# Nanobody design against an Acidimicrobiia acyl carrier protein

The target is an acyl carrier protein from Acidimicrobiia, or possibly one domain of it.

Target sequence: MKTLTNEAANAIVVEAICAVAPDTANELAGIGLDQDVFQALELDSMDHVNVITRIWEETGIEIAERDYGRLRTLDSLTTFLISAMGSGSERPKSV

The binder is a nanobody (VHH) of 112 residues.

Starting sequence: EVQLVESGGGLVQAGGSLRLSCVASGITSGRLYMAWYRQPPGNERDWVATIIGDIIKYADSVKGRFTVSRDNAKNTLYLQMNSLEPEDTATYYCWDMVYRIWGQGTLVTVSS

Computed backbone of the complex, before any changes:
Amino acid sequence: MKTLTNEAANAIVVEAICAVAPDTANELAGIGLDQDVFQALELDSMDHVNVITRIWEETGIEIAERDYGRLRTLDSLTTFLISAMGSGSERPKSV
Amino acid sequence: EVQLVESGGGLVQAGGSLRLSCVASGITSGRLYMAWYRQPPGNERDWVATIIGDIIKYADSVKGRFTVSRDNAKNTLYLQMNSLEPEDTATYYCWDMVYRIWGQGTLVTVSS
Repeated sequence: MKTLTNEAANAIVVEAICAVAPDTANELAGIGLDQDVFQALELDSMDHVNVITRIWEETGIEIAERDYGRLRTLDSLTTFLISAMGSGSERPKSV
Repeated sequence: EVQLVESGGGLVQAGGSLRLSCVASGITSGRLYMAWYRQPPGNERDWVATIIGDIIKYADSVKGRFTVSRDNAKNTLYLQMNSLEPEDTATYYCWDMVYRIWGQGTLVTVSS
């Protein structure tokens, strides 16, 4: 697959979060796309790393540690994955 | 396109039962991350029940009266509502966590 749809990217992100924090995932409906989802679900930095690791395992897309701080919303993670998959080997540019 | 369509709502007397359906179209089989919400007239949407993989959770106000089930082959989520009370009157929505989409809702009116 050369491109990733917004829906498929959302699926990857949500499934990773649900795998790390299955007891809190029902709260996702009340969390805005631009809201810090890790803070809202009370997930710590280890949980954040675990989510990123699961995304890497599923997609092969490496997320550099310097980008962790700005990849904390559903929208940012989804956009990052779409850009990374749509560009082939190119990394998404920082905003 | 991905769509959720709720059905099964209607008018029912207190103490009665209804079964709601949420059919997901345009989604591959095996949907496991969905929820039911309801919006009473003039109020905000309230969480009712969630299915996450093998885990099913209910709001305290419906526990013991409502049952969630699914048919993955038909991409359909069900809400069996028993012992209905006037306070259960609301528009019921299904929500897909993965695609972050809502259905259009189905109205349930429970008369006393």

The site is a largely helical surface of the target, mostly between Glu7 and Leu33, with Leu74 contributed by a later helix. Both chains are numbered sequentially, so nanobody positions follow no antibody numbering scheme.

Nothing here is measured in a lab: structures and outcomes alike are computed predictions. Each round makes substitutions in the incumbent, the best binder so far, and is judged against it.

## Round 1

This round looks at Tyr33 to Arg in CDR1, Ile52 to Ala in CDR2 and Arg100 to Gly in CDR3. The predicted call is reduced binding. Neither the starting design nor the variant is placed reliably on the target, so contacts cannot explain the result. The starting design remains the incumbent.

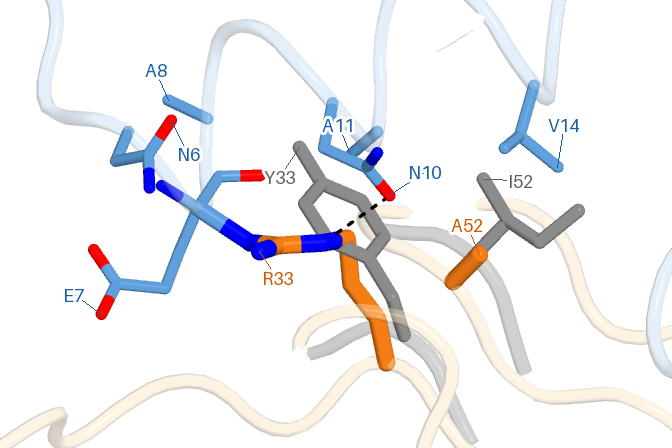
Tyr33 to Arg and Ile52 to Ala, with the old binder laid onto the new pose, old side chains gray, new ones orange, and target residues including Glu7, Asn10, Ala11 and Val14 blue. Dashes in these pictures mark polar contacts in a single prediction; the description keeps to bonds found in a majority of the models.

## Round 2

With Tyr33 to Arg installed alone, the nanobody is expected to prove an inferior binder. A long, positively charged side chain in place of this CDR1 ring is thus unfavorable by itself, although the binding geometry is too uncertain to say why. The substitution is dropped.

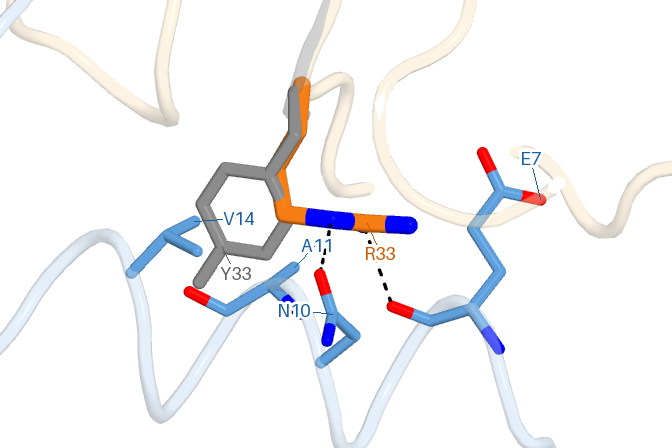
Tyr33 to Arg near target Glu7, Asn10, Ala11 and Val14, with the old binder laid onto the new pose.

## Round 3

With Tyr33 to Gly introduced in CDR1, and Val98 to Ile and Arg100 to Ser in CDR3, predicted affinity falls. There is still no dependable model of the complex, and the effects of the substitutions cannot be separated. The starting design stays.

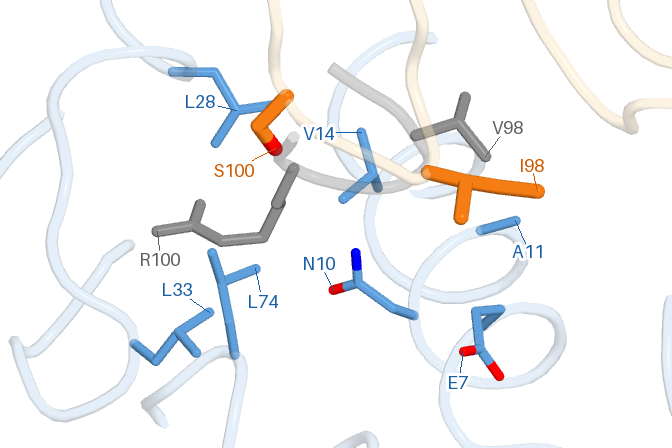
Val98 to Ile and Arg100 to Ser, with target residues including Glu7, Asn10, Val14 and Leu33.

## Round 4

The substitution is Met97 to Tyr in CDR3, and its computed consequence for complex formation is a large gain. The nanobody now takes up a well-defined position. Tyr97 lies against target Val14, Leu28 and Ala29 and hydrogen bonds to the backbone of target Ala25.

Tyrosine probably suits this spot because its rigid ring can cover nonpolar side chains while its hydroxyl donates a hydrogen bond, which a methionine side chain cannot do. The variant becomes the incumbent.

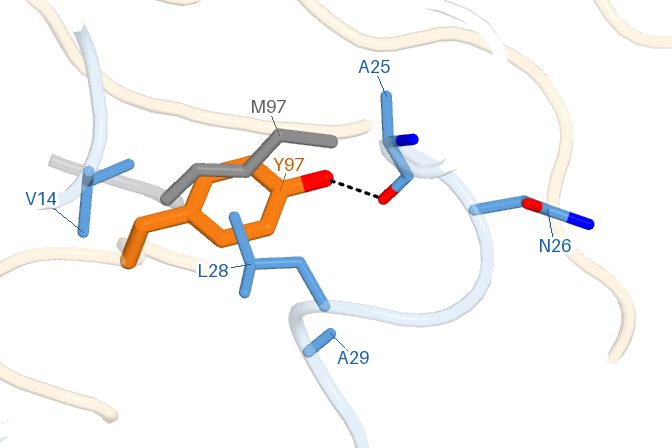
Met97 to Tyr among target Val14, Ala25, Asn26, Leu28 and Ala29.

## Round 5

Next comes Tyr99 to Arg in CDR3, which is predicted to enhance binding. The tyrosine rests against target Glu7. Arginine keeps that contact and adds a salt bridge, so charge pairing is the likely benefit. Next door, binder Val98 trades its backbone hydrogen bond to target Asn10 for packing against the same residue. Arg99 is carried forward.

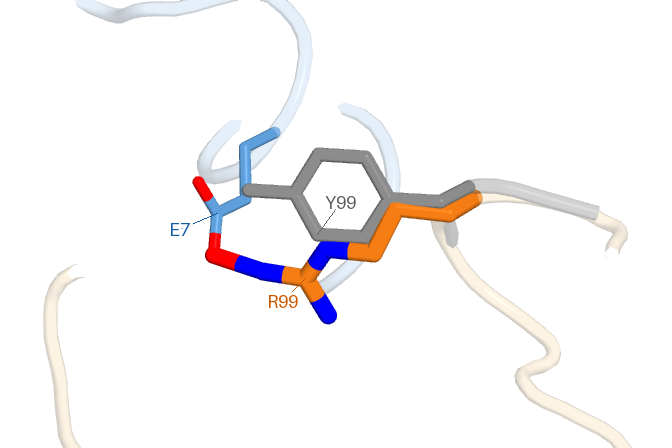
Tyr99 to Arg beside target Glu7.

## Round 6

With Thr50 to Ser installed in CDR2, the nanobody is modelled as a superior binder. Threonine sits against target Ala25, whereas serine, one methyl group smaller, only grazes it. Elsewhere, binder Val98 returns from packing against target Asn10 to hydrogen bonding with it, and binder Ile52 loses contact with target Glu15.

The smaller side chain may let the nanobody settle differently, but the contacts offer no clear explanation. Ser50 joins the incumbent.

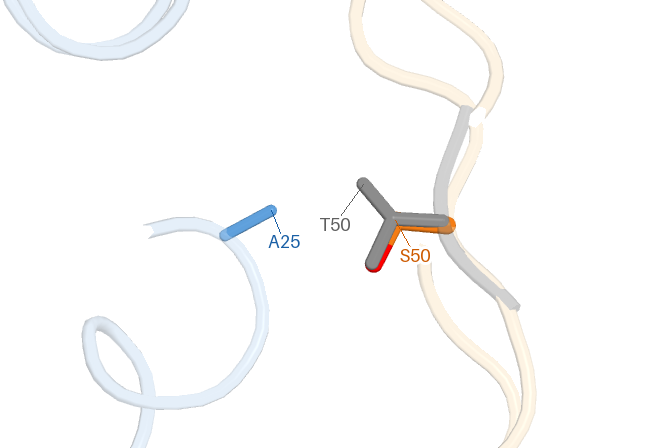
Thr50 to Ser beside target Ala25.

## Round 7

With Tyr33 to Glu introduced in CDR1, and Ser50 to Leu and Ile52 to Phe in CDR2, computed affinity falls sharply. In the incumbent, Tyr33 touches target Ala11 and Glu15 and hydrogen bonds to the latter, while Ile52 meets target Cys18. The variant has no reliable placement.

Glu33 might repel target Glu15, and the bulkier CDR2 residues might crowd the interface, but neither idea is tested separately. All three are discarded.

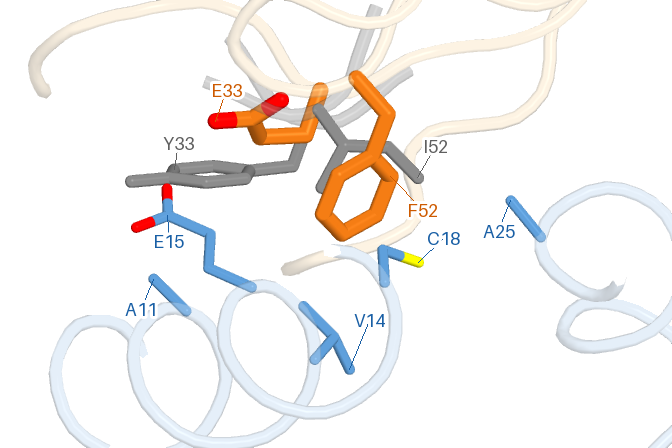
Ile52 to Phe and Tyr33 to Glu, with target Ala11, Val14, Glu15, Cys18 and Ala25.

## Round 8

For Leu32 to Phe and Tyr33 to Phe in CDR1, together with Ile52 to Thr in CDR2, the predicted consequence is a large loss of binding. Position 32 makes no lasting contact in either form. Phe33 lies against target Val14 and Glu15 but lacks the hydroxyl needed for tyrosine's hydrogen bond to Glu15. Thr52 still touches target Cys18, although binder Ile55 no longer does.

The missing hydrogen bond and the thinner packing are both plausible causes. The incumbent is unchanged.

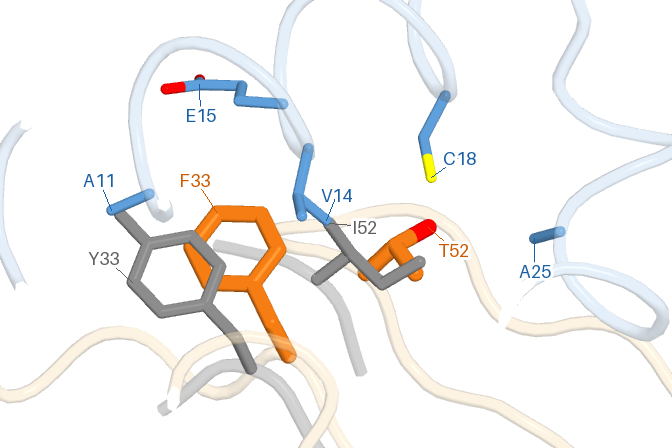
Tyr33 to Phe and Ile52 to Thr, with target Ala11, Val14, Glu15, Cys18 and Ala25.

## Round 9

This round examines Ile55 to Thr in CDR2, and the prediction is reduced binding. Isoleucine covers target Cys18 and Ala19, while the smaller, more polar threonine holds no consistent contact here. Lost nonpolar packing probably accounts for the decline in this background, even though binder Val98 gains packing against target Asn10. The incumbent keeps Ile55.

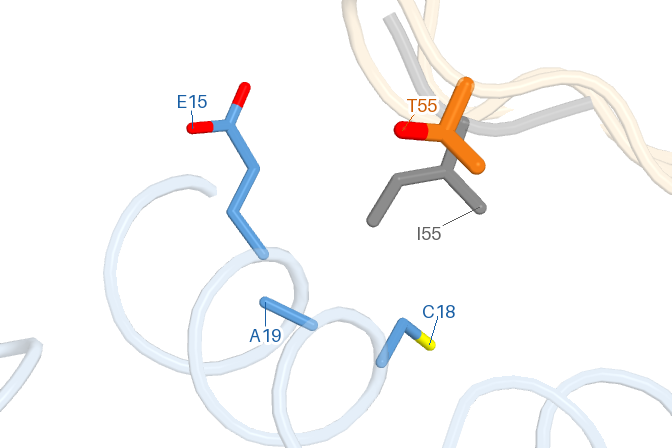
Ile55 to Thr near target Glu15, Cys18 and Ala19.

## Round 10

With Arg31 to His installed in CDR1, the nanobody is expected to be a roughly equivalent binder. Arginine's salt bridge to target Glu15 disappears, and histidine instead leans on target Ala11. The new packing may offset the lost charge pair. Arg31 stays.

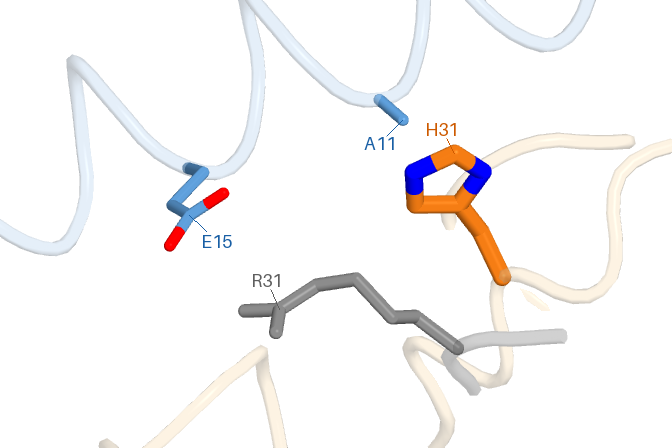
Arg31 to His near target Ala11 and Glu15.

## Round 11

With Arg31 to Gly introduced in CDR1, and Ile52 to Val and Gly53 to Asn in CDR2, modelled affinity drops steeply. The complex is no longer well defined. Glycine cannot form Arg31's salt bridge to target Glu15, valine shortens the side chain facing target Cys18, and asparagine adds bulk where Gly53 just brushes target Glu15. Any of these could contribute, and none is kept.

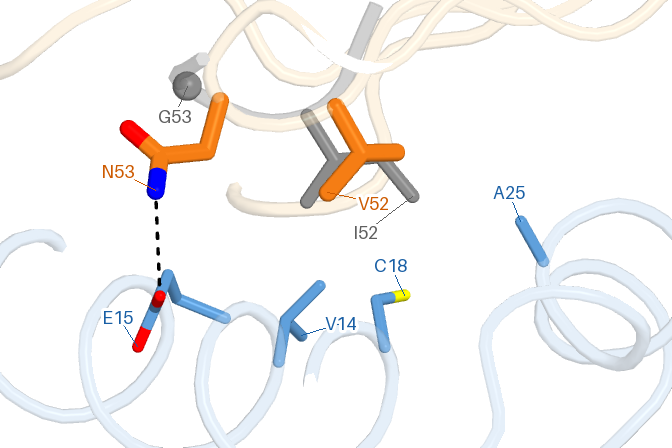
Ile52 to Val and Gly53 to Asn, with target Val14, Glu15, Cys18 and Ala25.

## Round 12

For Val98 to Ile in CDR3, the computed effect on complex formation is no appreciable difference. Isoleucine preserves valine's packing against target Glu7 and Ala11 and its backbone hydrogen bond to target Asn10. It adds packing against target Asn10 and Val14, but binder Tyr97 loses its own contact with Val14. The extra carbon seems to redistribute packing without improving it, and Val98 remains.

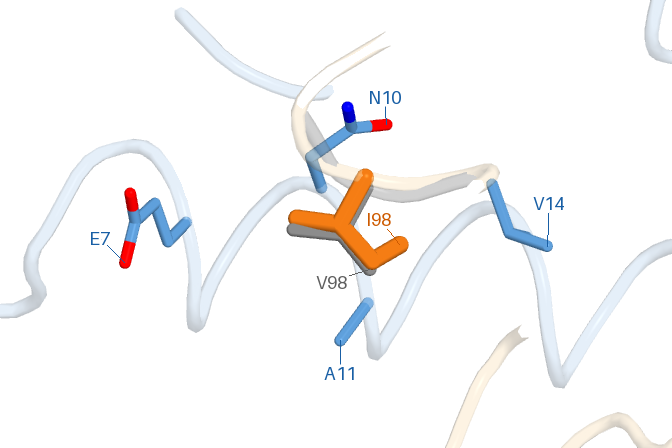
Val98 to Ile among target Glu7, Asn10, Ala11 and Val14.

## Round 13

This round combines Arg31 to Tyr in CDR1 with Tyr97 to Arg and Val98 to Leu in CDR3. The predicted call is greatly reduced binding, and the variant cannot be placed with confidence. It gives up both the arginine that pairs with target Glu15 and the ring that covers target Val14 and Leu28, and it enlarges the side chain facing target Glu7 and Ala11. This round cannot apportion the loss among them. The incumbent stands.

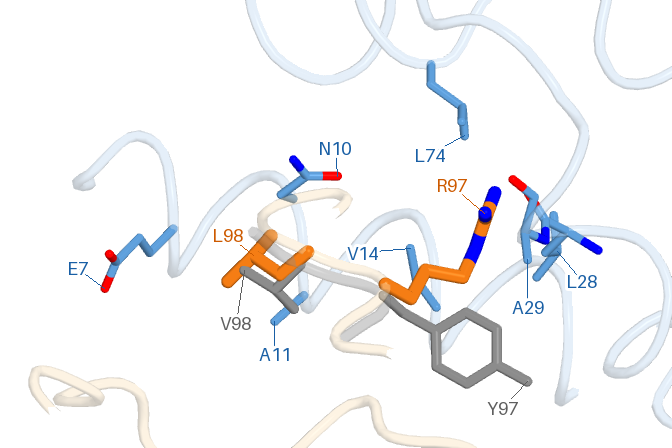
Tyr97 to Arg and Val98 to Leu, with the variant laid onto the earlier design's pose near target Glu7, Asn10, Val14 and Leu28.

## Round 14

With Tyr33 to Asn installed in CDR1, and Ile55 to Thr and Lys57 to Asn in CDR2, the nanobody is predicted to be a superior binder. Asn33 keeps the hydrogen bond and packing with target Glu15 but no longer reaches target Ala11. Thr55 touches target Cys18 and Pro22, where isoleucine touches Cys18 and Ala19. Asn57 replaces lysine's packing against target Pro22 and salt bridge to target Asp23 with a hydrogen bond to the Pro22 backbone. In addition, binder Ile52 regains target Glu15, and binder Tyr97 exchanges target Val14 for Ala29.

Ile55 to Thr is unfavorable alone in round 9, so its effect may depend on its neighbors. No single substitution can take the credit, and all three enter the incumbent.

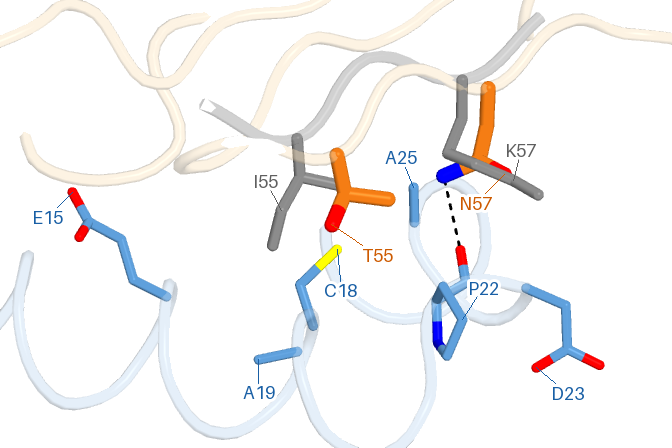
Ile55 to Thr and Lys57 to Asn, with target residues including Cys18, Ala19, Pro22 and Asp23.

## Round 15

With Tyr97 to Leu introduced in CDR3, predicted affinity falls a long way. Tyrosine lies against target Ala25, Leu28 and Ala29 and hydrogen bonds to the Ala25 backbone. Leucine reaches target Val14 and Leu28 but cannot make that bond. Nonpolar character alone appears insufficient, though the contributions of the ring and the hydroxyl are not separated. Tyr97 is retained.

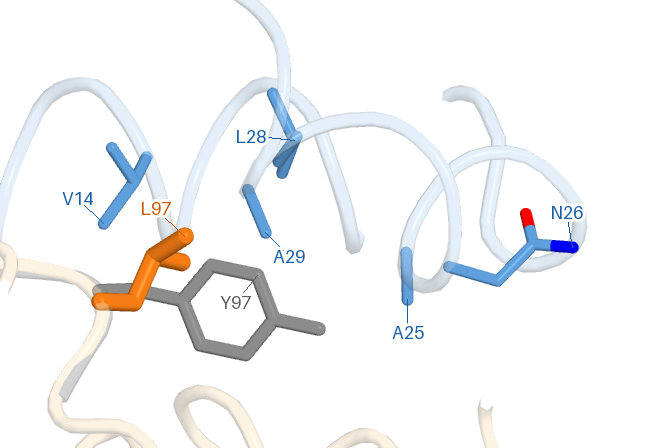
Tyr97 to Leu among target Val14, Ala25, Asn26, Leu28 and Ala29.

## Round 16

The substitution is Arg31 to Tyr in CDR1, and its modelled consequence for binding is a loss. The salt bridge to target Glu15 goes, and tyrosine finds no stable contact in its place. This fits round 10, where histidine also forfeits the bridge but picks up packing that may compensate. The incumbent keeps Arg31.

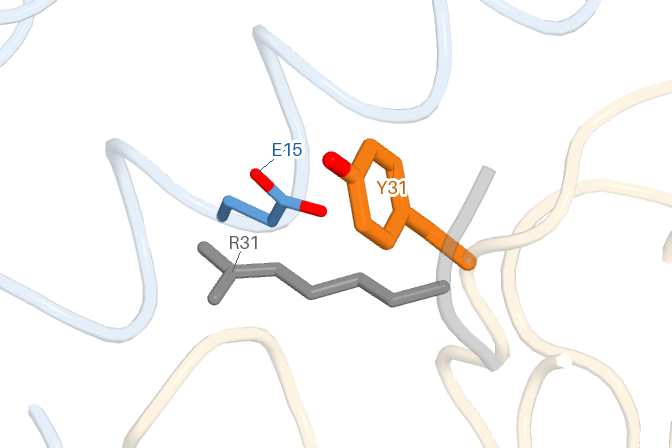
Arg31 to Tyr near target Glu15.

## Round 17

This round looks at Thr55 to Ile, which restores the starting CDR2 residue. It is predicted to do essentially nothing to binding. Isoleucine keeps the contact with target Cys18 and loses the one with target Pro22. The gain in round 14 therefore probably comes from Asn33, Asn57 or both. Thr55 stays.

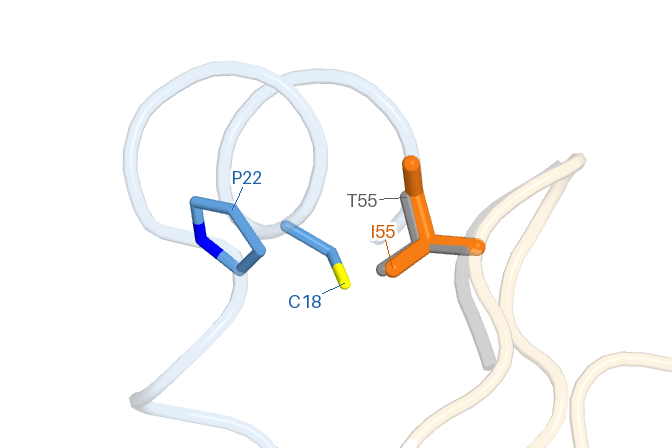
Thr55 to Ile beside target Cys18 and Pro22.

## Round 18

With Tyr97 to Arg installed alone in CDR3, the nanobody is expected to prove a far inferior binder. Without the tyrosine that engages target Ala25, Leu28 and Ala29, no trustworthy arrangement of the complex emerges. A flexible, charged side chain is presumably a poor match for this nonpolar patch, and it could be enough to explain round 13. The substitution is rejected.

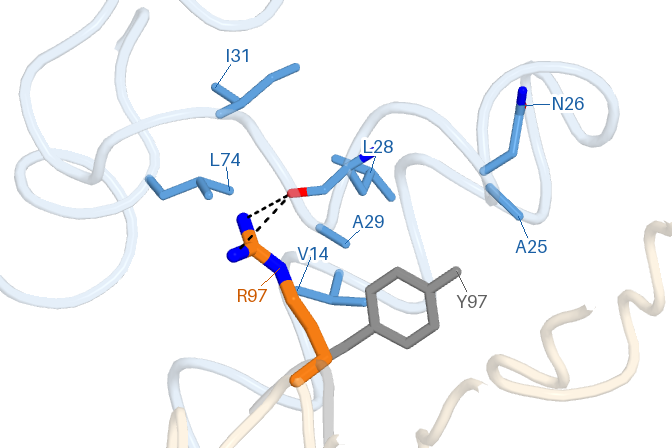
Tyr97 to Arg, with target residues including Val14, Ala25, Leu28 and Ala29.

## Round 19

With Val98 to Tyr introduced in CDR3, computed affinity falls. Valine fits against target Glu7, Asn10 and Ala11. Tyrosine keeps the first two but loses Ala11 and extends to target Asn6. Since isoleucine is tolerated in round 12, the ring may simply be too large to sit in the same place on the helix. Val98 is kept.

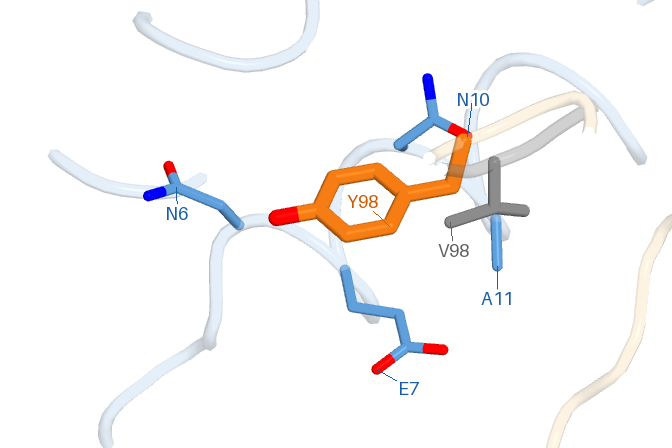
Val98 to Tyr among target Asn6, Glu7, Asn10 and Ala11.

## The final design

The best design is the incumbent from round 14. It carries Tyr33 to Asn, Thr50 to Ser, Ile55 to Thr, Lys57 to Asn, Met97 to Tyr and Tyr99 to Arg. It is predicted to bind far better than the starting design, with a confidently modelled interface.

Final sequence: EVQLVESGGGLVQAGGSLRLSCVASGITSGRLNMAWYRQPPGNERDWVASIIGDTINYADSVKGRFTVSRDNAKNTLYLQMNSLEPEDTATYYCWDYVRRIWGQGTLVTVSS

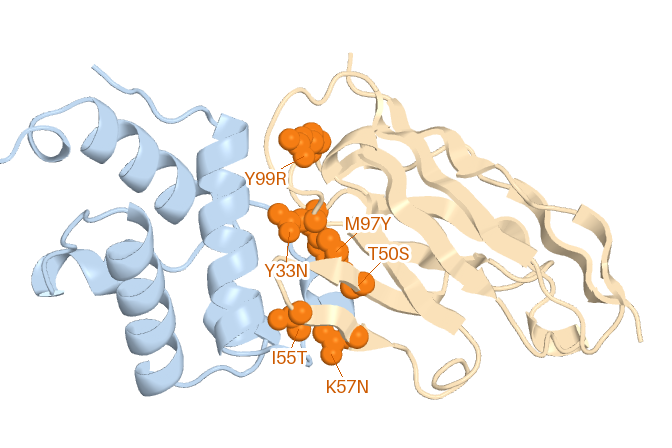
The whole final complex, with the target pale blue, the binder pale orange and the side chains that differ from the start as orange spheres.

## What this target wants from a binder

Above all, the predictions favor tyrosine at binder position 97, covering the nonpolar patch around target Leu28 and Ala29 and hydrogen bonding to the Ala25 backbone. Beside it they favor valine or isoleucine at 98, against the helix bearing target Asn10 and Ala11, and arginine at 99, facing target Glu7. Arg99 forms a salt bridge when introduced, though only its packing persists in the final model.

In CDR1, the predictions favor polar partners for target Glu15: arginine at 31, where histidine is about as good, and apparently a hydrogen bond donor such as asparagine or tyrosine at 33. In CDR2 they favor a small serine at 50 and accept threonine or isoleucine at 55 once Asn33 and Asn57 are present. Asn57 bonds to the backbone of target Pro22, and Ile52 spans target Val14, Glu15, Cys18 and Ala25, but neither position is varied alone.

Other binder residues complete the modelled interface without being tested individually. Framework Tyr37 and Trp47 meet target Asn26, Tyr37 and Trp95 lie against target Ala29, and Arg100 bonds to the backbone of target Ile31 and touches target Leu33.

The predictions argue most strongly against methionine, leucine or arginine at binder position 97. They also disfavor tyrosine at 31 or 98 and, in the starting background, arginine at 33.